Q: What is the target, and where does the binder sit?

A: It is an outer membrane lipoprotein-sorting protein from the Terrabacteria group. The site spans strands, neighbouring loops and a short helix. All structures and binding outcomes here are computed predictions, with nothing measured in an assay.

Q: The target sequence is: MNLRFLLLLCLLGLGPSNAATDPQTVLKAVVDNQRGGSLRATLILSITRPERQTQLVLEVASDGNERAITWVKAPPREAGQAFLRVGDNIQLYNPTLKRVLRLPPSGRSDSFLGSDLSYSDLAGRDLEQDFTPKVEAESESEITLELLPRPQAPTPYGKLVLRASKPGFAPREVIYYDQRGQAVRKITFAQWVQAGGRSFPTQVTVEDLLRPGHRTQVVYSNYRFGVPIPEGCFTVRALEAGC

The starting minibinder, 67 residues long, is: SEEAFRQFVEDARALLQMQANAGGEDDLDDDERRRKRMTIVREYMLMQLGIDLEDDEFEAMFDENFG

Modelled complex:
């Protein structure tokens, strides 16, 4: 190695370390870790309640950004329901009525299919839009961010605490706190695989911390990244017809 | 029109039923449930019909069709 290469390597060593400590850069990396290209997958929702468990089978197609469509495939009682998201707008297909219903703003906090997920979780608002990050703790292997709502953020929460792994800032856990500082919700990310050129959590668990025994686990299977998704998939017609 | 209003009522009832089935009203007393339903229906009326009734007029419509 000649002297010119040694000097160049020394100069290049300054940039990456600053990115690891800037809370805005870390939050962007966490969000980007969860954002991929197009995706088609089967989702198994396992909904646990103190006296029962329910399982739903969903198919999803997403462009990895503003648009996603979801079809309920099982059980038969629930099958035929479908959901189209375009940005912040959610349309719901009722197969009994054969009608599409637009979700009003106050309905976004409602339970998705009786689960511990809400329609707000599906609305596709990135954490960067609604929260300002601050580093709460950092170690060699993990970083913890405190996320405080921006002044106009459409969130009921007083803060979020996000734990991410290093390197790569894969999210591990998010704890949601209400306006009084009570922990009310926890999301956990697990069963990471390498797929589509990135690390992807195939298991996501949502716990209601105010109601013990209330949780929903989402398991991704048959996932395909980077596949072509026809424009006709993200339309009202596809809610009934598929694509 | 009268047909558009009837369809709005049917769709809004379906939306309220979906929320109830998902457990969104389980911990609400009667007044809380009524207020939540009124908020949803008022928003839905504006979205579907473009109509924003005065408070008293809305409450009368709500009681007749959703009470």
């Amino acid at each position: 190695m000649n002297l010119r290469f040694l000097l160049l390597l020394c100069l290049l060593g300054l940039g990456p370390s600053n990115a690891a400590t800037d809370p805005q850069t870390v939050l962007k990396a966490v969000v980007d870790n969860q954002r991929g290209g197009s995706l088609r997958a089967t989702l198994i929702l396992s909904i646990t309640r103190p006296e029962r468990q329910t399982q739903l089978v969903l198919e999803v197609a997403s462009d990895g950004n503003e648009r996603a469509i979801t079809w309920v495939k099982a059980p038969p009682r629930e099958a035929g329901q479908a959901f189209l998201r375009v940005g912040d707008n959610i349309q719901l297909y009722n197969p009994t009525l054969k009608r599409v219903l637009r979700l009003p703003p106050s309905g976004r906090s409602d339970s998705f299919l009786g689960s511990d997920l809400s329609y707000s979780d599906l609305a596709g608002r990135d954490l960067e839009q609604d929260f300002t990050p601050k580093v709460e703790a950092e170690s060699e292997s993990e970083i913890t961010l405190e996320l405080l709502p921006r002044p106009q953020a459409p969130t009921p929460y007083g803060k979020l605490v996000l734990r991410a792994s290093k390197p790569g800032f894969a999210p591990r856990e998010v704890i949601y706190y209400d306006q009084r500082g009570q922990a009310v919700r926890k999301i956990t990310f697990a069963q990471w695989v390498q797929a589509g050129g990135r690390s992807f959590p195939t298991q996501v668990t949502v716990e209601d911390l105010l109601r013990p025994g209330h949780r929903t686990q989402v398991v991704y299977s048959n996932y395909r990244f980077g596949v072509p998704i026809p424009e006709g998939c993200f339309t009202v017609r596809a809610l009934e017809a598929g694509c | 029109s009268e047909e558009a209003f009837r369809q709005f009522v049917e769709d809004a009832r379906a939306l309220l039923q979906m929320q109830a089935n998902a457990g969104g009203e389980d911990d609400l007393d009667d007044d809380e449930r009524r207020r939540k339903r009124m908020t949803i229906v008022r928003e839905y009326m504006l979205m579907q019909l473009g109509i924003d009734l005065e408070d008293d007029e809305f409450e009368a419509m709500f009681d007749e069709n959703f009470g």

How do they meet?

A: On binder helix 1, Gln7 and Asp11 meet target Arg99, Met18 rests on Leu92, and Gln19 reaches Asp110. On helix 2, Lys36 also reaches Asp110, while Glu43 and Met47 flank Pro104. Every residue we discuss numbered above 67 is the target's. Each mutant is compared with the parent sequence, the best design so far.

Q: Gln7 lies against Arg99, and Tyr44 on helix 2 grazes Leu101, Arg102 and Pro104. Does Q7G with Y44N cost any binding?

A: Yes, some predicted binding is lost. Asn44 hydrogen-bonds to the Arg102 backbone and binder Ala14 meets Leu101, but Gly7 hardly reaches Arg99. Either substitution could be responsible.

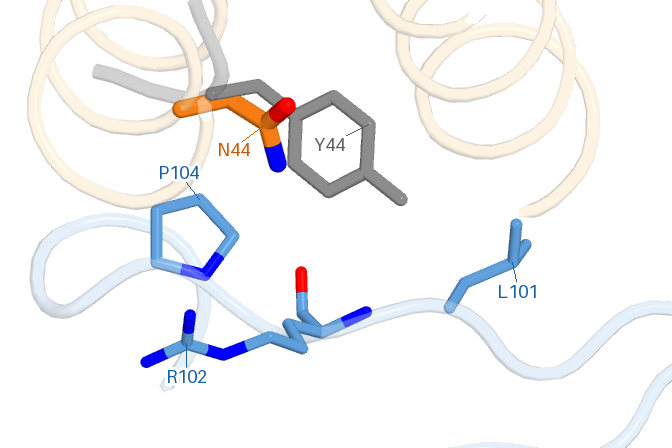
Y44N near target Leu101, Arg102 and Pro104, with the old side chain gray, the new one orange and target residues blue. These views use one predicted model apiece and draw its polar contacts as dashes; only those that persist from model to model count as bonds in the text.

Q: Met47 rests on Arg102 and Pro104. Is M47F bad news for binding?

A: Yes, very bad news in the prediction. Phe47 adds contacts with Leu103 and Pro105, but Gln7 loses its packing against Arg99, and Glu43 against Pro105. The rigid ring may shift the binder where flexible methionine fits.

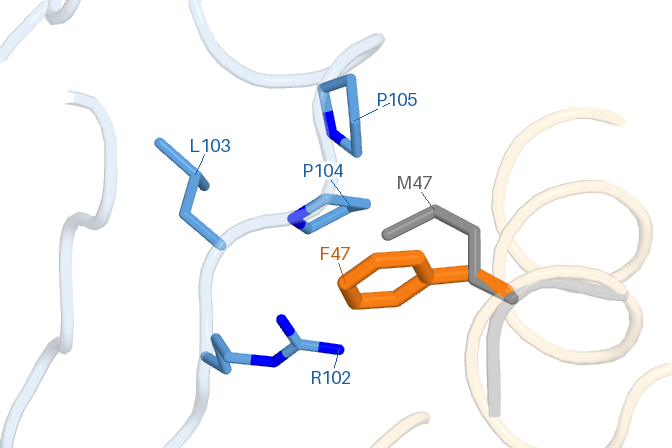
M47F near target Arg102, Leu103, Pro104 and Pro105, with the old binder laid onto the new pose.

Q: Asp11 forms a salt bridge with Arg99 and touches Leu101, while Met18 covers Leu92. How would binding shift with D11L and M18R?

A: It is predicted to weaken sharply, with no reliable placement of the binder. Removing an acid and adding a positive charge may both suit this arginine-bearing surface poorly, but their effects cannot be separated.

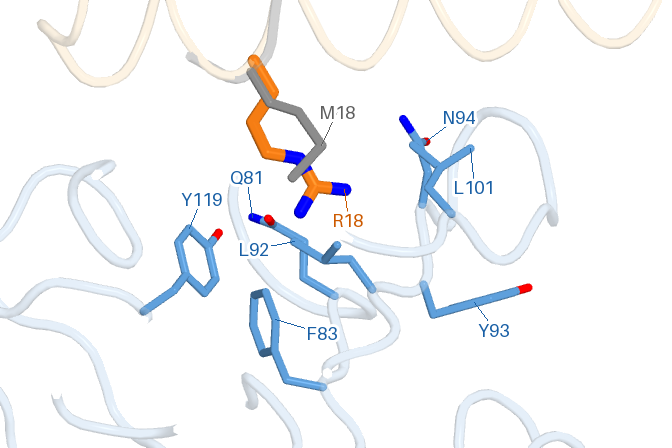
M18R laid onto the earlier design's pose, near target Leu92, Asn94 and Leu101.

Q: Back to Met47, against Arg102 and Pro104. Would the M47Q mutant bind more weakly than the parent sequence, or more strongly?

A: Probably neither; the predictions are roughly equal, so methionine stays. Gln47 lies along Arg102 and hydrogen-bonds to its backbone, suggesting that a flexible, unbranched chain fits even when polar.

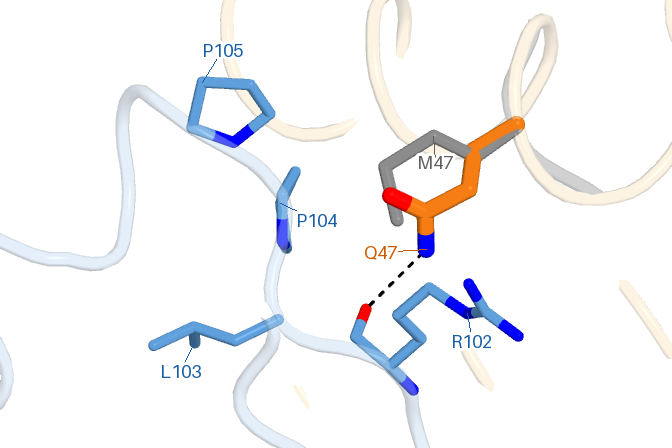
M47Q beside target Arg102, Leu103, Pro104 and Pro105.

Q: On helix 1, Gln19 hydrogen-bonds to Asp110, and Ala22 brushes Ser111 and Gly114. Imagine a mutant differing only by Q19S and A22M. How would its affinity compare?

A: Its computed affinity is lower. Ser19 keeps the hydrogen bond but loses the packing against Asp110, and Met22 reaches Leu113. Lost contact or added bulk beside this target loop could explain it.

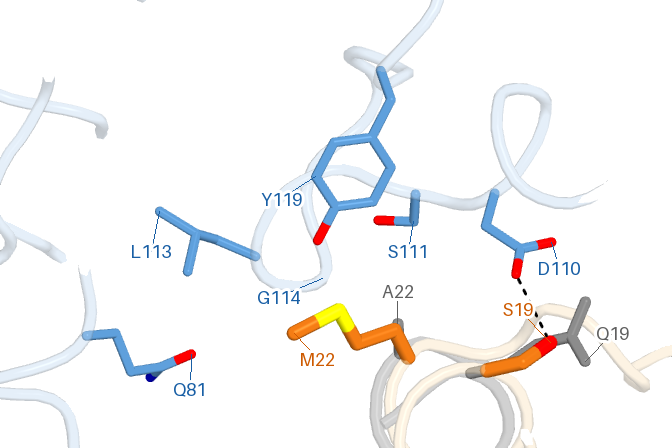
Q19S and A22M near target Asp110, Ser111, Leu113 and Gly114.

Q: Asp11 pairs with Arg99. Glu43 lies against Pro104 and Pro105 and hydrogen-bonds to Ser106's backbone and side chain. Tell me whether D11L with E43H affects binding.

A: It seems to: modelled binding weakens greatly, and the binder's position becomes uncertain. Two acids with specific partners disappear together, so neither substitution takes the blame alone.

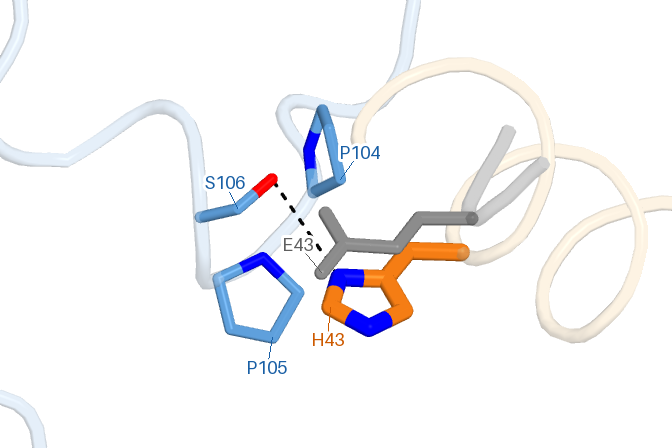
E43H beside target Pro104, Pro105 and Ser106.

Q: Tyr44 only skims Leu101, Arg102 and Pro104. Does Y44F cost us anything?

A: No, it gains predicted binding, and this mutant becomes the parent sequence. Phe44 settles against Pro104. Without the hydroxyl, the ring probably sits more easily on proline's nonpolar surface.

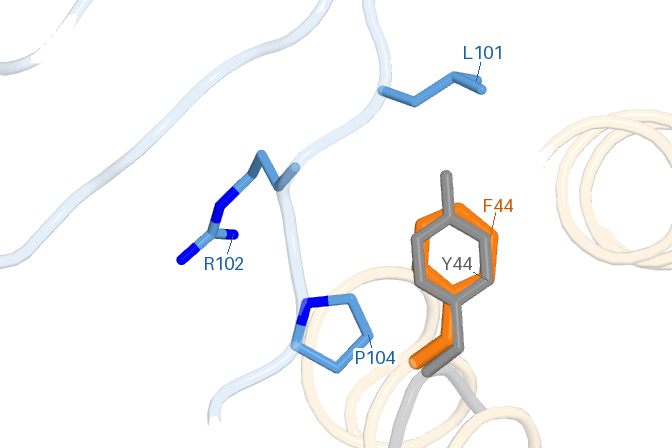
Y44F near target Leu101, Arg102 and Pro104.

Q: Met18 touches Leu92, and Met47 now spans Arg102, Leu103 and Pro104. Is M18F with M47W bad news?

A: Yes, the predicted loss is large, and no convincing bound arrangement emerges. Crowding by tryptophan would agree with M47F, though Phe18 may contribute too.

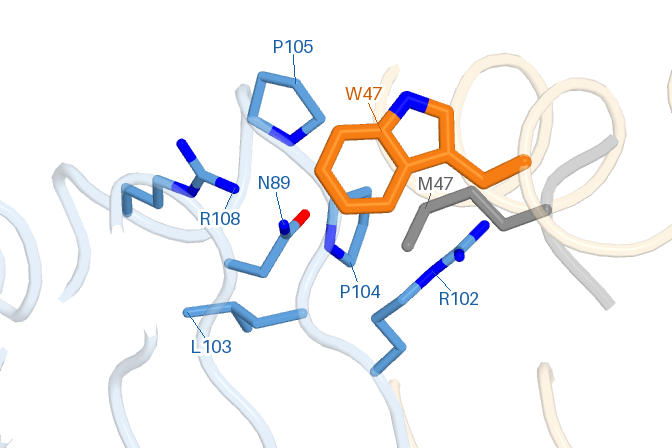
M47W near target Arg102, Leu103, Pro104 and Pro105.

Q: Glu10 on helix 1 leans on Leu97. How would binding shift with E10R?

A: It is not expected to shift, and Glu10 stays. Arg10 finds no lasting partner and Asp11 loses some packing against Arg99, so the Leu97 contact appears dispensable.

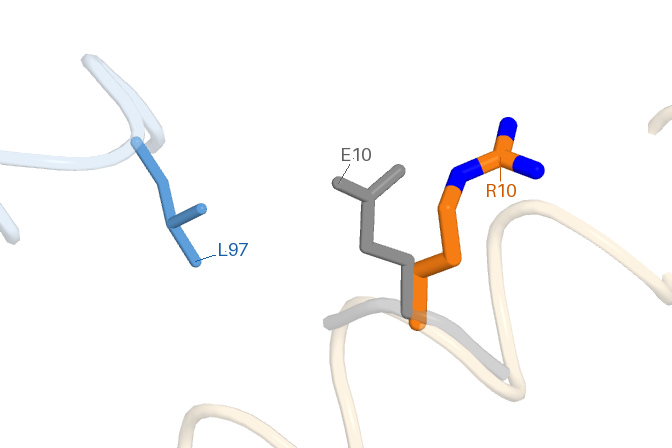
E10R beside target Leu97.

Q: Ala22 lightly touches Ser111 and Gly114. Would the A22G mutant bind more weakly or more strongly?

A: More weakly, by the prediction. Gly22 makes the same faint contacts, so those do not explain it. Glycine may make the end of helix 1 less stable.

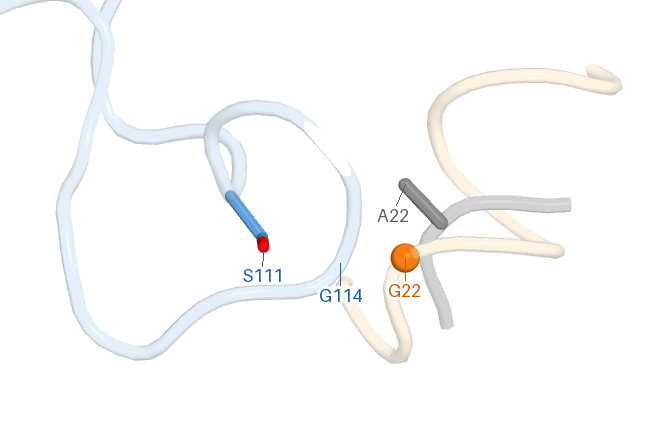
A22G beside target Ser111 and Gly114.

Q: Lys36 forms a salt bridge with Asp110, and Phe44 sits on Pro104. Imagine the parent sequence with K36I and F44Y. How would affinity compare?

A: Predicted affinity is much lower, with no dependable docking. Restoring tyrosine undoes an earlier gain, but this mutant differs from the starting design only by K36I, which suggests the salt bridge matters too.

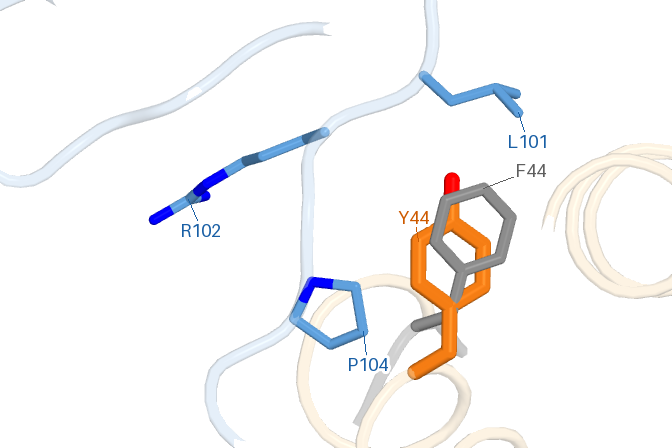
F44Y near target Leu101, Arg102 and Pro104.

Q: Asp11 has its salt bridge to Arg99 and its contact with Leu101. Tell me whether D11Y alone affects binding.

A: It seems to: computed binding falls steeply. Tyr11 touches Leu97, Arg99 and Leu101 and hydrogen-bonds to Arg99, but the salt bridge goes, as does Gln7's packing. Extra surface apparently cannot replace the charge pair.

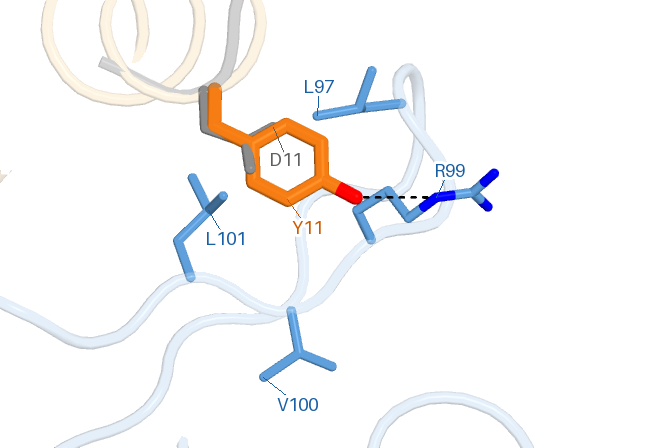
D11Y among target Leu97, Arg99, Val100 and Leu101.

Q: With Phe44 resting on Pro104, does F44D cost any binding?

A: Yes, predicted binding drops. Asp44 still contacts Pro104, while Asp11 loses packing against Arg99. A small charged group is probably a poorer partner for proline than a phenyl ring.

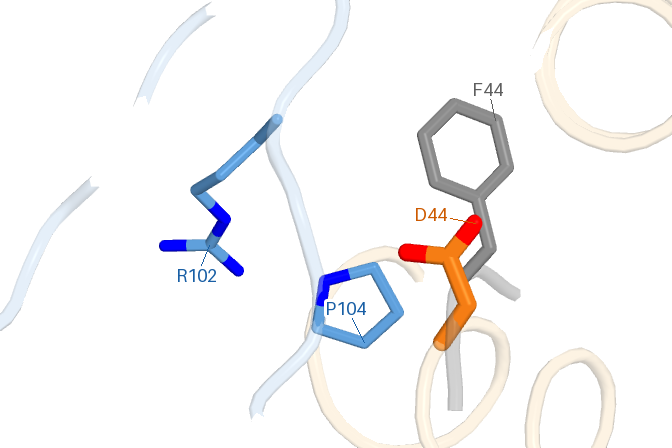
F44D beside target Arg102 and Pro104.

Q: Gln48 on helix 2 just reaches Arg99. Is Q48E bad news for binding?

A: No, the prediction is good news, and Glu48 joins Phe44 in the parent sequence. It forms a salt bridge with Arg102. The side chain keeps nearly the same shape, so charge is the likely cause.

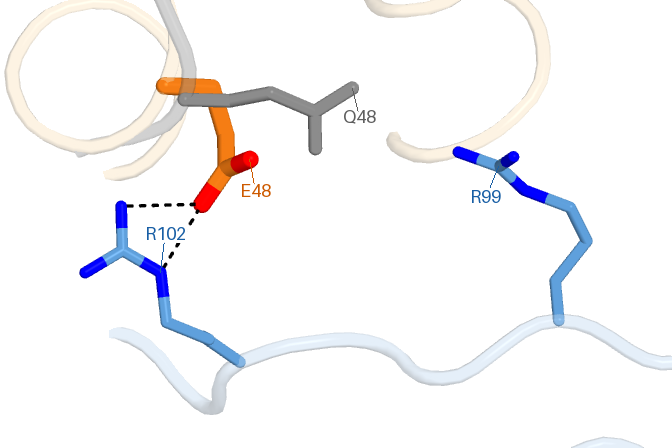
Q48E near target Arg99 and Arg102.

Q: Glu43 lies over Pro104 and Pro105 and hydrogen-bonds to Ser106. How would binding shift with E43R?

A: It is expected to weaken severely, and the binder has no clear position. Glutamate can accept a hydrogen bond from the backbone at the start of the target's short helix, a role that arginine's longer, positive side chain is unlikely to fill.

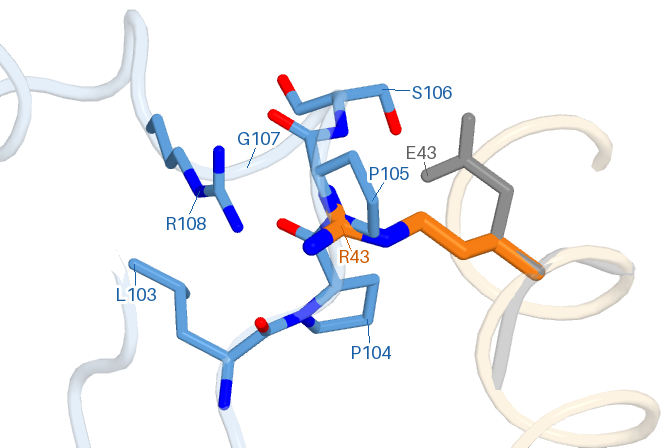
E43R laid onto the earlier design's pose, near target Pro104, Pro105, Ser106 and Arg108.

Q: Gly24, in the binder's loop, has no stable target contact, and Ile40 on helix 2 grazes Pro104, Ser106 and Asp110. Would a mutant with G24N and I40L bind more weakly or more strongly?

A: More strongly in the prediction, and both substitutions carry forward. Asn24 lies against Asp110 and Ser111 and hydrogen-bonds to the Ser111 backbone. Leu40 meets Pro104, while Gln19 loses its packing against Asp110. Either new side chain could supply the gain.

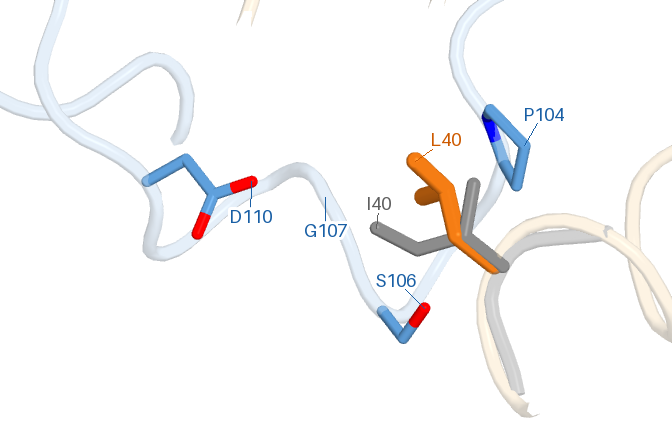
I40L near target Pro104, Ser106, Gly107 and Asp110.

Q: Leu15 on helix 1 contacts Pro104. Imagine changing only that, with L15G. How would affinity compare?

A: Modelled affinity is comparable, and Leu15 stays. Gly15 only brushes Leu101, and packing is lost between Gln7 and Arg99 and between Asp11 and Leu101. However, Glu10 now meets Arg99, and Ala14 touches Asn94 and hydrogen-bonds to it through its own backbone. That rearrangement may compensate.

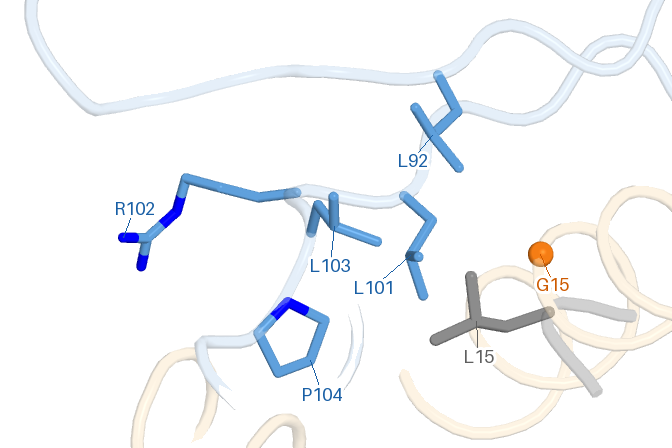
L15G near target Leu92, Leu101 and Pro104.

Q: Leu40 sits against Pro104. Tell me whether L40T affects binding.

A: It doesn't appear to in the prediction, so Leu40 stays. Thr40 only skims Pro104 and Ser106. This hints that Asn24 matters more in the earlier pair, though no mutant tests G24N alone.

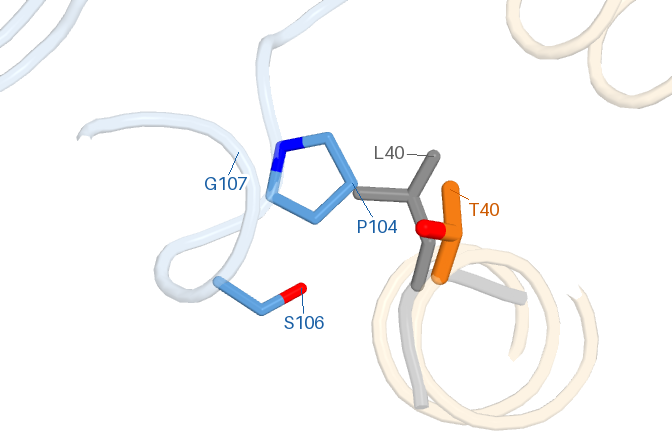
L40T beside target Pro104, Ser106 and Gly107.

Q: Which design is best overall?

A: The one carrying G24N, I40L, Y44F and Q48E. Its predicted binding is far better than the starting design's, and its interface is modelled with confidence.

Its sequence is: SEEAFRQFVEDARALLQMQANAGNEDDLDDDERRRKRMTLVREFMLMELGIDLEDDEFEAMFDENFG

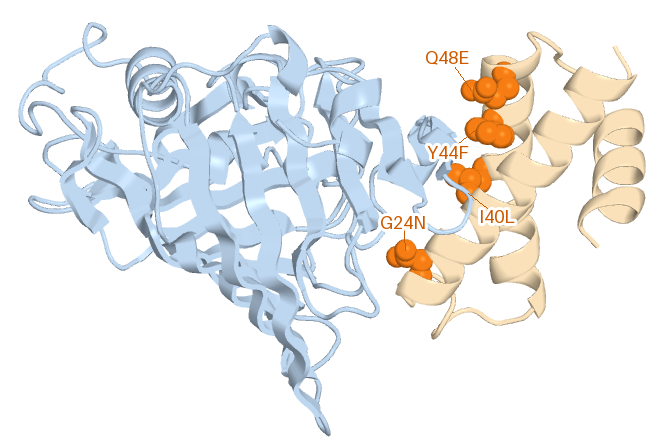
The whole final complex, with the target pale blue, the binder pale orange and the side chains changed by G24N, I40L, Y44F and Q48E as orange spheres.

Q: What does this target want from a binder?

A: The predictions favor well-placed acids: Asp11 for target Arg99, Glu48 for Arg102, and Glu43 for Ser106. They also favor a nonpolar ring, Phe44, against Pro104. At the target loop, they favor alanine over glycine at position 22 and, less directly, positive Lys36 opposite Asp110 and polar Asn24 beside Ser111. Position 47 suits a flexible chain such as methionine or glutamine.

Positions 10, 15 and 40 tolerate the substitutions tried, while the separate roles of Gln7, Met18 and Gln19 remain unsettled. The predictions argue against removing the acids at 11 or 43, putting an aromatic ring at 47, or placing aspartate at 44. Keeping charge pairs and a good fit appears to matter more than touching additional target residues.